# Reading a minibinder interface on a YceI-like domain, substitution by substitution

The target is a lipid/polyisoprenoid-binding YceI-like domain-containing protein from Pseudobdellovibrionaceae; proteins with this domain are associated with binding lipid-like molecules. The sequence used may be one domain of the full protein.

Target sequence: MSIQNLIKTNTTTITATKWVSSLLLFTLLSFSAKAAELEASVSVSPVGDFVAEIKDFSAQAKVNGDSYTADRFNIPWSSLKTGMSLRDKHALKYVNAEQHPNIEVLQSLGKGGKGIAKIKFNGIEKVVRGTYSIQGSNLIANFSIILSEFNVKDVSFKGAGVKDEVKVKMTVPIAGK

The binder is a 76-residue minibinder: three helices joined by loops, with a very lysine-rich start.

Starting design: MAKKKKKNKSIREKLDNWDPYYYTTPERQKREDELFRKYFLFQKIASKLKDSGGDPSEVKKVKKELQKILEELLEE

Predicted complex (target, then binder):
Amino acid sequence: MSIQNLIKTNTTTITATKWVSSLLLFTLLSFSAKAAELEASVSVSPVGDFVAEIKDFSAQAKVNGDSYTADRFNIPWSSLKTGMSLRDKHALKYVNAEQHPNIEVLQSLGKGGKGIAKIKFNGIEKVVRGTYSIQGSNLIANFSIILSEFNVKDVSFKGAGVKDEVKVKMTVPIAGK
Amino acid sequence: MAKKKKKNKSIREKLDNWDPYYYTTPERQKREDELFRKYFLFQKIASKLKDSGGDPSEVKKVKKELQKILEELLEE
């Protein structure tokens, strides 16, 4: 219980202080980081265009030299908001959210403002291309989804037809460092 | 051999002010799958070579291959 225990206690206190400081930093980083979101612009003929949103999902763009990648991540249908609860439920049926509760981004690469990703949507894997820009600590990706390419067909709401192309803007936080 | 791409081509023409990479053919999709797989394999190889203190000329060759793959993925 002597001086050597005091030295270990001081070392432990210093380590515990660094550990507590690391916990505070980790907690703050976890609270403020890693929230990705998307907006999907849906065109409806003859009228009724709307924006669908999926917010607060976990995704991270990693820097690798002059390029960007992301580990596999999920975009949950459970967070879909179209601005109308009845439309939310209707949309979930068209995309088969019960059988496929997530859009999965399996692999993605970006360089020079051009991006490409392999996604699984409605159980169908396809490569999708788009553009991106950097805004502060976020990567902003823009791309189009062609619903029929994912076997999402004949989408309508109250007799108004949804156009096959859906424009997506996705905001992904960039990993620190 | 499917002809459904005519509709997608019309959509592409209407959206010419967007990046032309928003849609690909089944043949291109297969090629892209191969390139994605190769890119991440070579990236892993490059990382292991660096970590083991591998020959700098071999690391440079692998990085050159990575650049070629990335350019093909993003140029079409």

The starting design had no reliable placement on the target, so its first contacts can't be described. The site that matters below is mostly β-strand: the target's L109, I116 and V127 offer greasy surface, K111, K114, K118 and R129 bring positive charge, and E165 is an acid near one edge. Nothing here was measured in a lab: the structures and the effects on binding are all computational predictions.

Each mutant was built on the incumbent, meaning the best-ranked design up to that point, and compared with it.

## The C-terminal end and the loop before helix 2

The first mutant carried L73M, in helix 3. The substitution is predicted to be harmless, with affinity about level, so the incumbent kept L73. Neither version had a trustworthy pose, so there are no contacts to compare. Leucine and methionine are both greasy and similar in size, which may be why little changed.

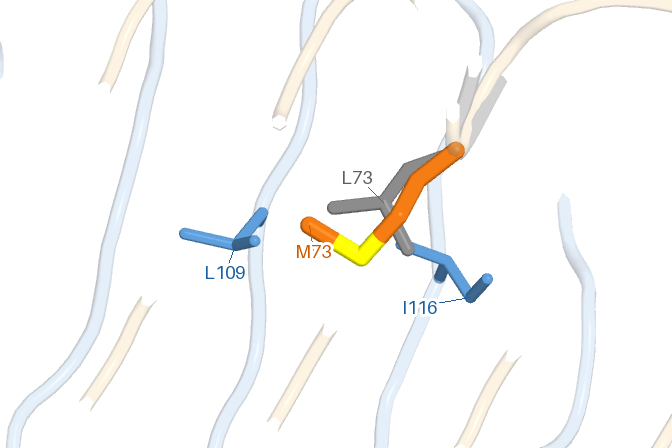
Close-up of L73M, with the old side chain in gray, the new one in orange and the target's L109 and I116 in blue. These views use one predicted model apiece and draw its polar contacts as dashes; the text goes by what most predictions agree on, which may be fewer bonds.

Next came Y21E, in the loop ahead of helix 2. Predicted affinity was lower, and Y21 stayed. The substitution trades a large aromatic ring for a smaller, negatively charged side chain. Again neither version was placed with confidence, so the contacts don't explain the result.

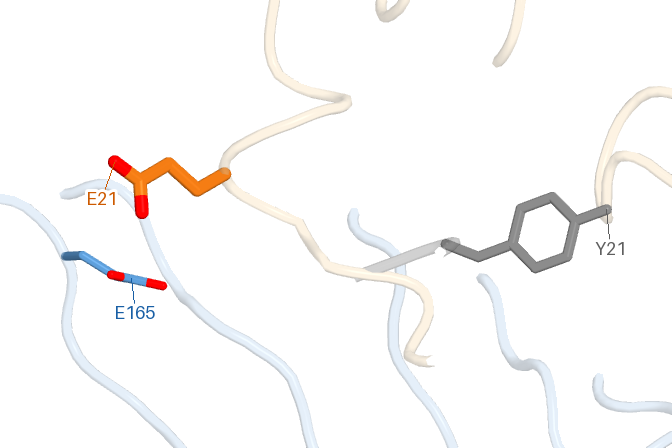
Close-up of Y21E, with the old binder laid onto the new pose and the target's E165 shown.

E76I changed the binder's last residue from an acid to a branched, greasy side chain. This mutant is predicted to bind more tightly, and it became the incumbent, carrying I76 forward. The pose could now be read, with I76 resting against the target's K111. Isoleucine can lie along the carbon chain of a lysine, which probably contributes, though with no earlier pose to compare, that is only an inference.

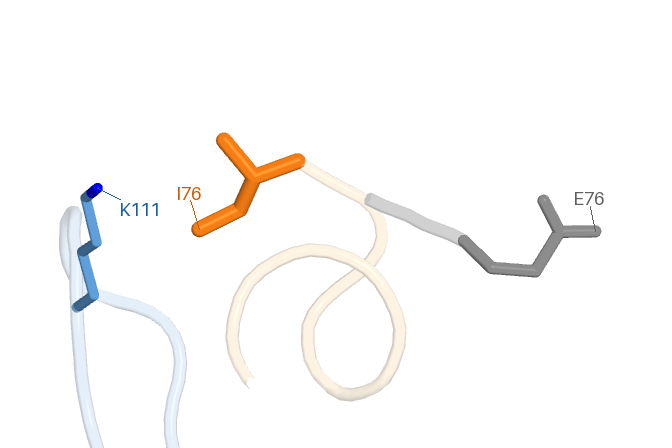
Close-up of E76I, with the old binder laid onto the new pose and the target's K111 shown.

## The face of helix 2

Y39H sits midway along helix 2. The substitution is predicted to be harmful, and Y39 was kept. Both side chains packed against the target's L109, so that contact alone can't account for the drop. Elsewhere, the binder's Q29 lost its hydrogen bond to the backbone of V127 and its packing there, and L74 came away from G110. Histidine is smaller and more polar than tyrosine, and may simply hold this greasy patch less well.

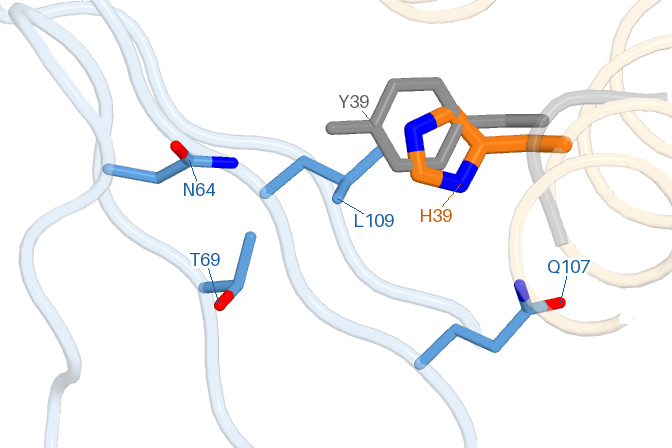
Close-up of Y39H, with the target's N64, T69, Q107 and L109 shown.

E32R, one turn into the same helix, reversed a charge. The mutant is predicted to bind more weakly, so E32 remained. In the incumbent, E32 packed against I116 and V127 and formed a salt bridge with the target's R129. With R32 there was no reliable pose to read. The likely reason is charge: an arginine here would face another arginine.

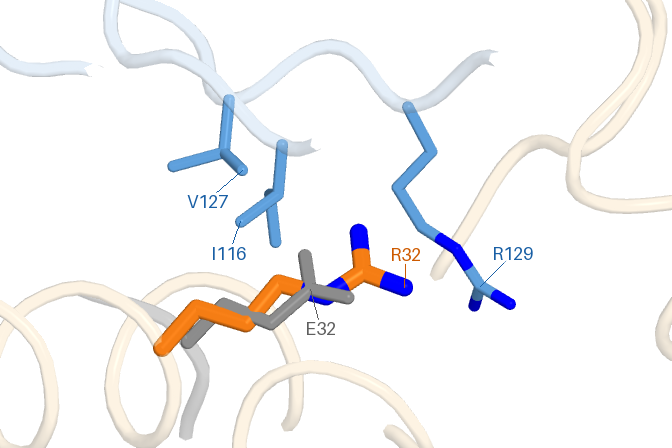
Close-up of E32R, with the target's I116, V127 and R129 shown.

F36Q replaced a phenylalanine of helix 2 with a polar amide. Predicted affinity was far lower, and F36 stayed. That ring had been touching Q107, L109, I116, A117 and V127 on the target, a broad and mostly greasy footprint. The mutant had no dependable pose. Glutamine is a poor substitute for an aromatic ring against such a surface, which probably explains much of the loss.

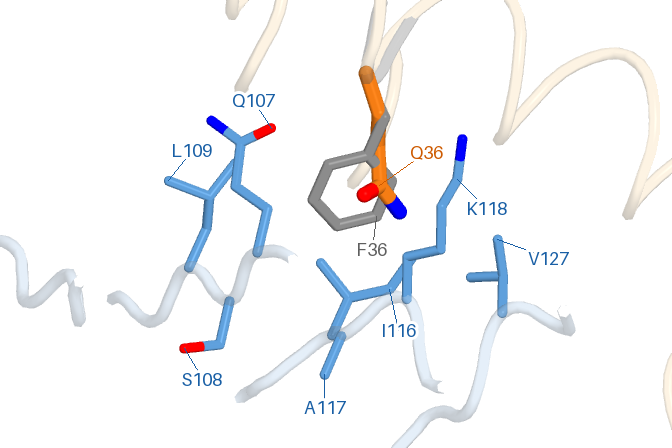
Close-up of F36Q, with the variant laid onto the earlier design's pose and the target's Q107, S108, L109, I116, A117, K118 and V127 shown.

A triple mutant combined Y22Q in the loop, E32M in helix 2 and E75H near the C-terminus. It is predicted to bind more weakly, and none of the three was kept. Position 22 grazed R129 both before and after. M32 still packed on V127 and R129 but could not form the salt bridge. H75 lost both the salt bridge to R129 and the backbone hydrogen bond to K114 that E75 had made. Some contacts appeared in exchange, including I76's backbone hydrogen bond to R129. Losing two acids beside a positively charged residue is a plausible cause, but the three effects can't be separated.

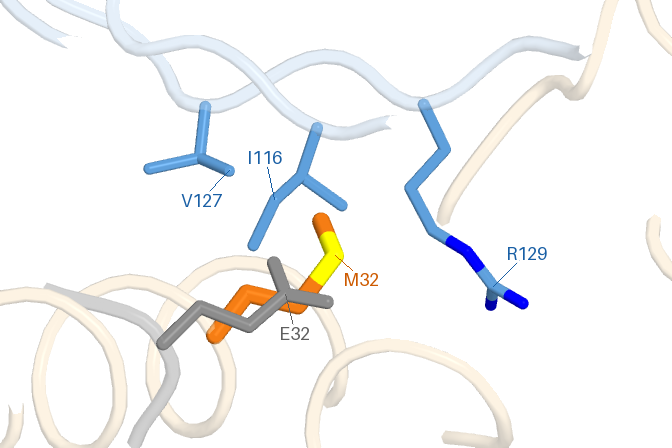
Close-up of E32M, with the target's I116, V127 and R129 shown.

With F40E, farther along helix 2, an aromatic ring became an acid. Predicted affinity dropped, and F40 was retained. F40 had packed against the target's Q107, while E40 only grazed it. The binder's W18 and Q29 also lost hydrogen bonds to the backbone of G130 and V127, respectively. The smaller, charged side chain probably covers Q107 less well.

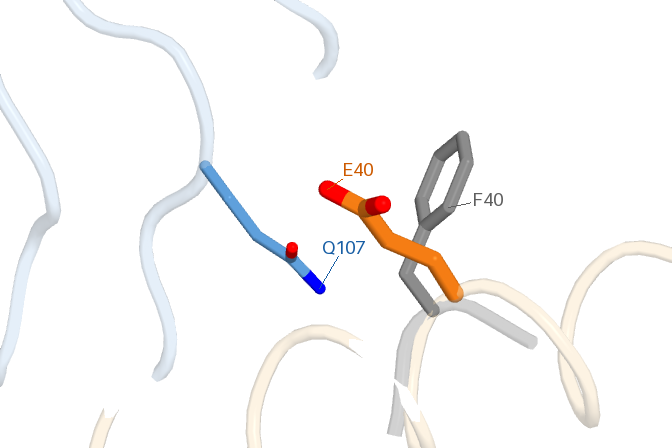
Close-up of F40E, with the target's Q107 shown.

D33E lengthened an acidic side chain without changing its charge. The substitution is predicted to be harmless, no better than level, and D33 stayed in place. D33 had made only light contact with K118 and V127, and E33 kept just the light touch on V127. Keeping the negative charge may be why so little changed.

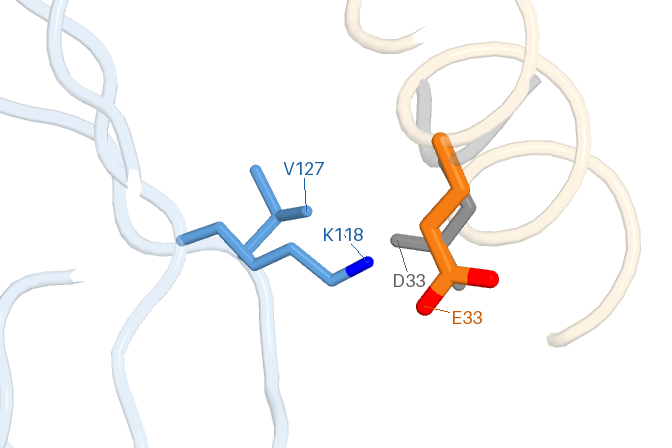
Close-up of D33E, with the target's K118 and V127 shown.

Y23M was made in the loop before helix 2. Predicted affinity was essentially unchanged, so the incumbent still had Y23. The tyrosine had no lasting contact with the target. M23 found one, packing on E149, while Q29 lost its hydrogen bond to the backbone of V127. A gain and a loss of this kind may roughly cancel.

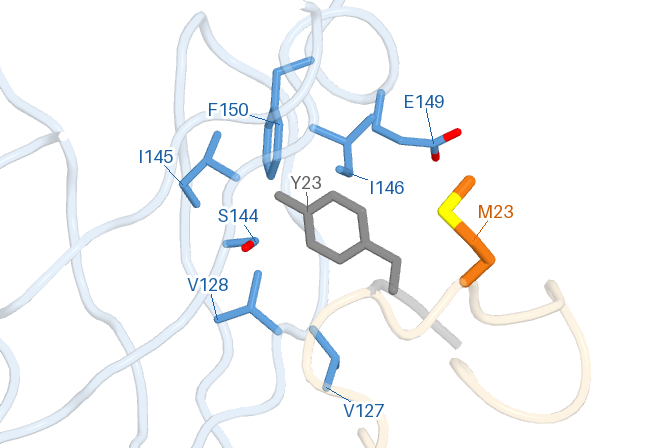
Close-up of Y23M, with the target's V127, V128, S144, I145, I146, E149 and F150 shown.

Y39M returned to the middle of helix 2, this time with a greasy, flexible side chain. The mutant is predicted to bind far more weakly, and Y39 stayed. Its packing on L109 could not be traced in the mutant, which lacked a reliable pose. Since methionine is greasy too, greasiness alone doesn't seem to be enough here; the aromatic ring may be what counts.

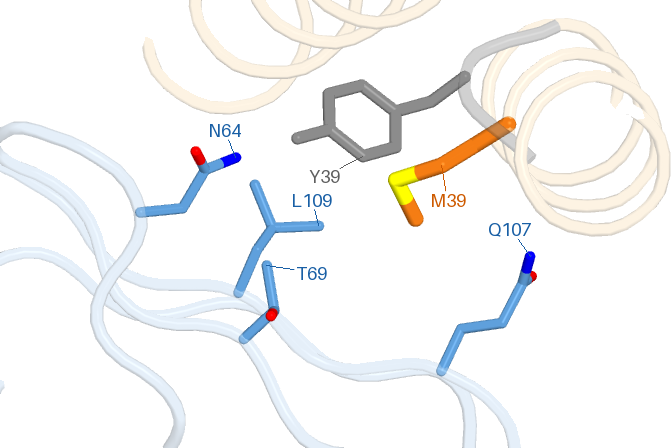
Close-up of Y39M, with the target's N64, T69, Q107 and L109 shown.

## Helix 3 and the start of helix 2

L74K put a positive charge near the end of helix 3. The substitution is predicted to be very harmful, and L74 was kept. That leucine had packed against G110, K111, K114, G115 and I116, and its backbone had hydrogen-bonded to K114. No dependable pose survived the change. A lysine here would sit close to two target lysines, so repulsion, along with lost greasy contact, is the likely reason.

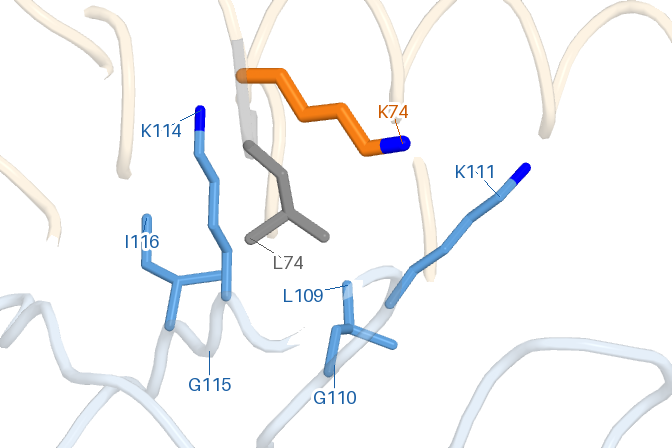
Close-up of L74K, with the variant laid onto the earlier design's pose and the target's L109, G110, K111, K114, G115 and I116 shown.

The next mutant combined Y23K in the loop, S47E in helix 2 and Q67N in helix 3. It is predicted to bind more tightly, and all three substitutions entered the incumbent. Positions 23 and 47 had no lasting target contact before or after. Q67 had only brushed D66 and K111, whereas N67 formed a hydrogen bond to K111. Y21 also came to pack on E165. The new hydrogen bond may have helped, but the substitutions were not tested apart, so none can claim the credit.

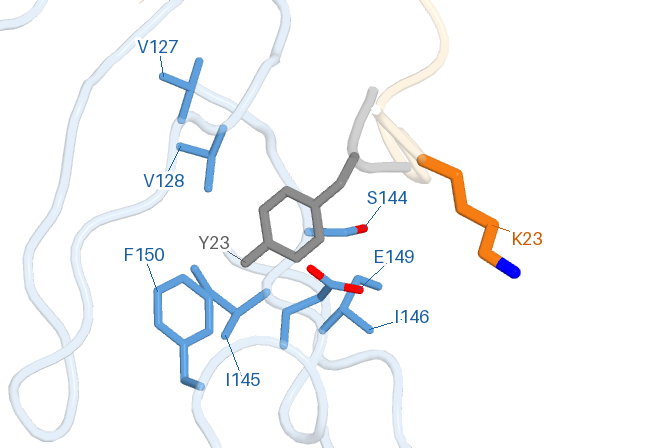
Close-up of Y23K, with the target's V127, V128, S144, I145, I146, E149 and F150 shown.

R28K, at the start of helix 2, kept the positive charge and changed its shape. Predicted affinity was far lower, and R28 stayed. This is an awkward result: R28 sat near the target's R129, a pairing of like charges, and K28 had no lasting contact at all. The mutant also lost backbone hydrogen bonds to K114 from L74 and E75. Those losses fit a weaker interface, but the contacts don't show why this substitution would cause them.

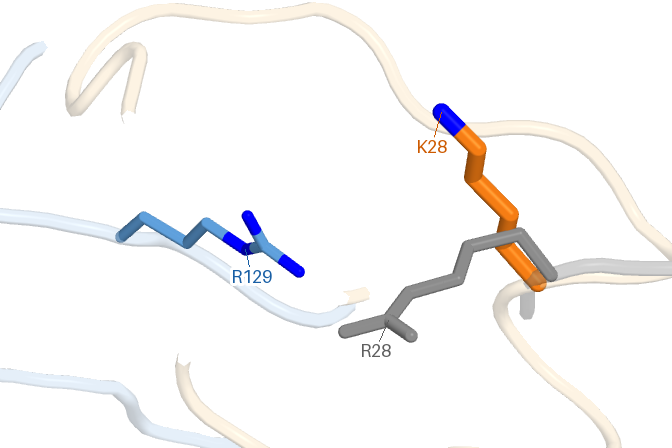
Close-up of R28K, with the target's R129 shown.

## Helix 1 and the loop after it

L15N in helix 1 was combined with E32D and F40W in helix 2. Together they are predicted to be harmless, with affinity about the same, and none was carried forward. N15 lost the packing that L15 had made on K114 and T131. D32 kept its contact with V127, W40 grazed Q107 just as F40 had, and Y21 let go of E165. Acid for acid and aromatic for aromatic are mild exchanges, which may be why the sum stayed level.

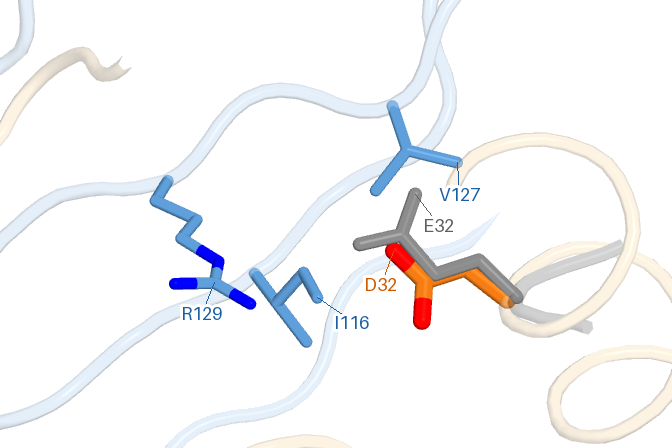
Close-up of E32D, with the target's I116, V127 and R129 shown.

Another triple mutant carried L15E, E32T and N67S, again starting from L15, E32 and N67. It is predicted to bind far more weakly, and all three original residues stayed. E15 lost the contacts with K114 and T131. T32 still packed on V127 and hydrogen-bonded to R129, and S67 kept the hydrogen bond to K111. Elsewhere, W18 lost its hydrogen bond to the backbone of G130, Y22 its packing on R129, and D33 its salt bridge with K118. Replacing the acid at 32 with a neutral side chain may have hurt, but the blame can't be divided.

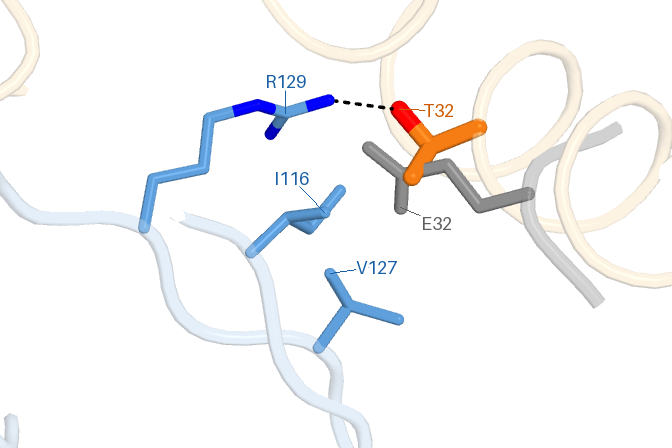
Close-up of E32T, with the target's I116, V127 and R129 shown.

D19G removed a charged side chain from the loop after helix 1. The mutant is predicted to bind far more tightly, and G19 joined the incumbent. Position 19 only grazed R129 in either form. The visible change was next door, where P20 now packed on the target's S144 and I146, while E75 lost its salt bridge with R129. Glycine gives a backbone more freedom, which may have let the loop settle closer.

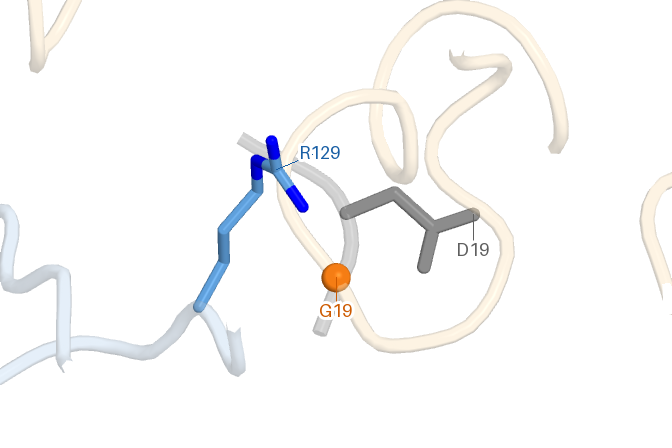
Close-up of D19G, with the target's R129 shown.

K6W in the leading segment, W18P in the loop after helix 1 and Y39H in helix 2 were made together. Predicted affinity fell far below the incumbent's, and none was kept. Position 6 touched nothing lasting in either form. W18 had packed on K114, I116, R129 and G130 and hydrogen-bonded to the backbone of G115 and G130; P18 packed only on K167. H39 kept L109 but lost T69. The whole pose shifted, and P20 lost its new contacts. Proline is much smaller than tryptophan and has no aromatic ring, so W18P is a likely contributor, though not an isolated one.

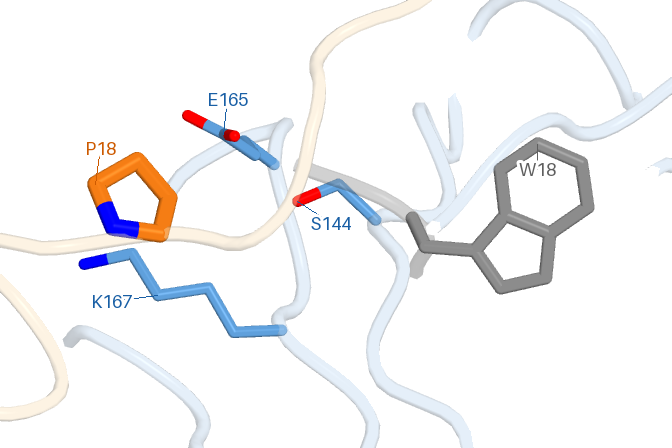
Close-up of W18P, with the old binder laid onto the new pose and the target's S144, E165 and K167 shown.

## The design that came out on top

The final incumbent differs from the starting design by E76I, Y23K, S47E, Q67N and D19G. It is predicted to bind far more tightly than the start, and its pose is now a confident one.

Final design: MAKKKKKNKSIREKLDNWGPYYKTTPERQKREDELFRKYFLFQKIAEKLKDSGGDPSEVKKVKKELNKILEELLEI

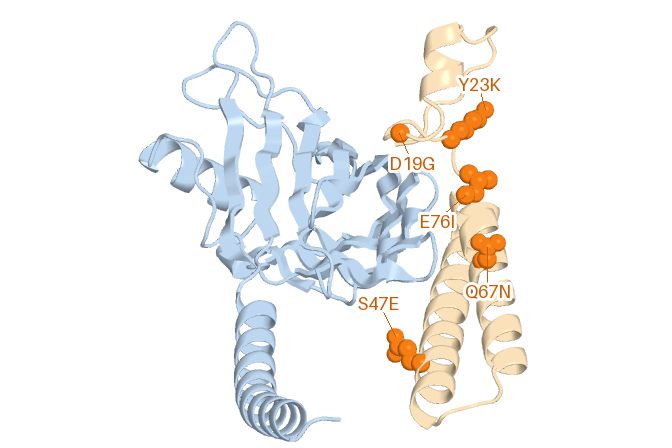
The whole final complex, with the target in pale blue, the binder in pale orange and the side chains that differ from the start as orange spheres.

## What this target wants from a binder

The predictions favor a greasy, aromatic core ringed by acids. F36 is the centerpiece, spread over Q107, L109, I116, A117 and K118, and a polar replacement was predicted to cost a great deal. Y39 beside it, on T69 and L109, seems to need its aromatic ring, since neither histidine nor methionine served. At position 40 an acid was unfavorable, while tryptophan was tolerated within a neutral combination.

At the end of helix 3, L74 should stay greasy; a lysine there meets K111 and K114. Isoleucine at 76 suits the same lysine-lined edge. W18 fills the other side, and losing it coincided with a shifted pose, although other substitutions were present.

The target's positive charges favor acids opposite them. In the final model E32 pairs with R129, D33 with K118 and E71 with K111. Arginine at 32 was unfavorable, aspartate was tolerated in a combination, and the mutants with methionine or threonine there did worse, though never with that change alone. Not every acid earns its place: D19 gave way to glycine with a large predicted gain.

Some lessons stay tentative. N67 may help through K111, but it arrived with two other substitutions. R28 looks important for reasons its contacts don't reveal. The patterns to avoid are clearer: polar side chains in the greasy center, and added positive charge facing the target's lysines and R129.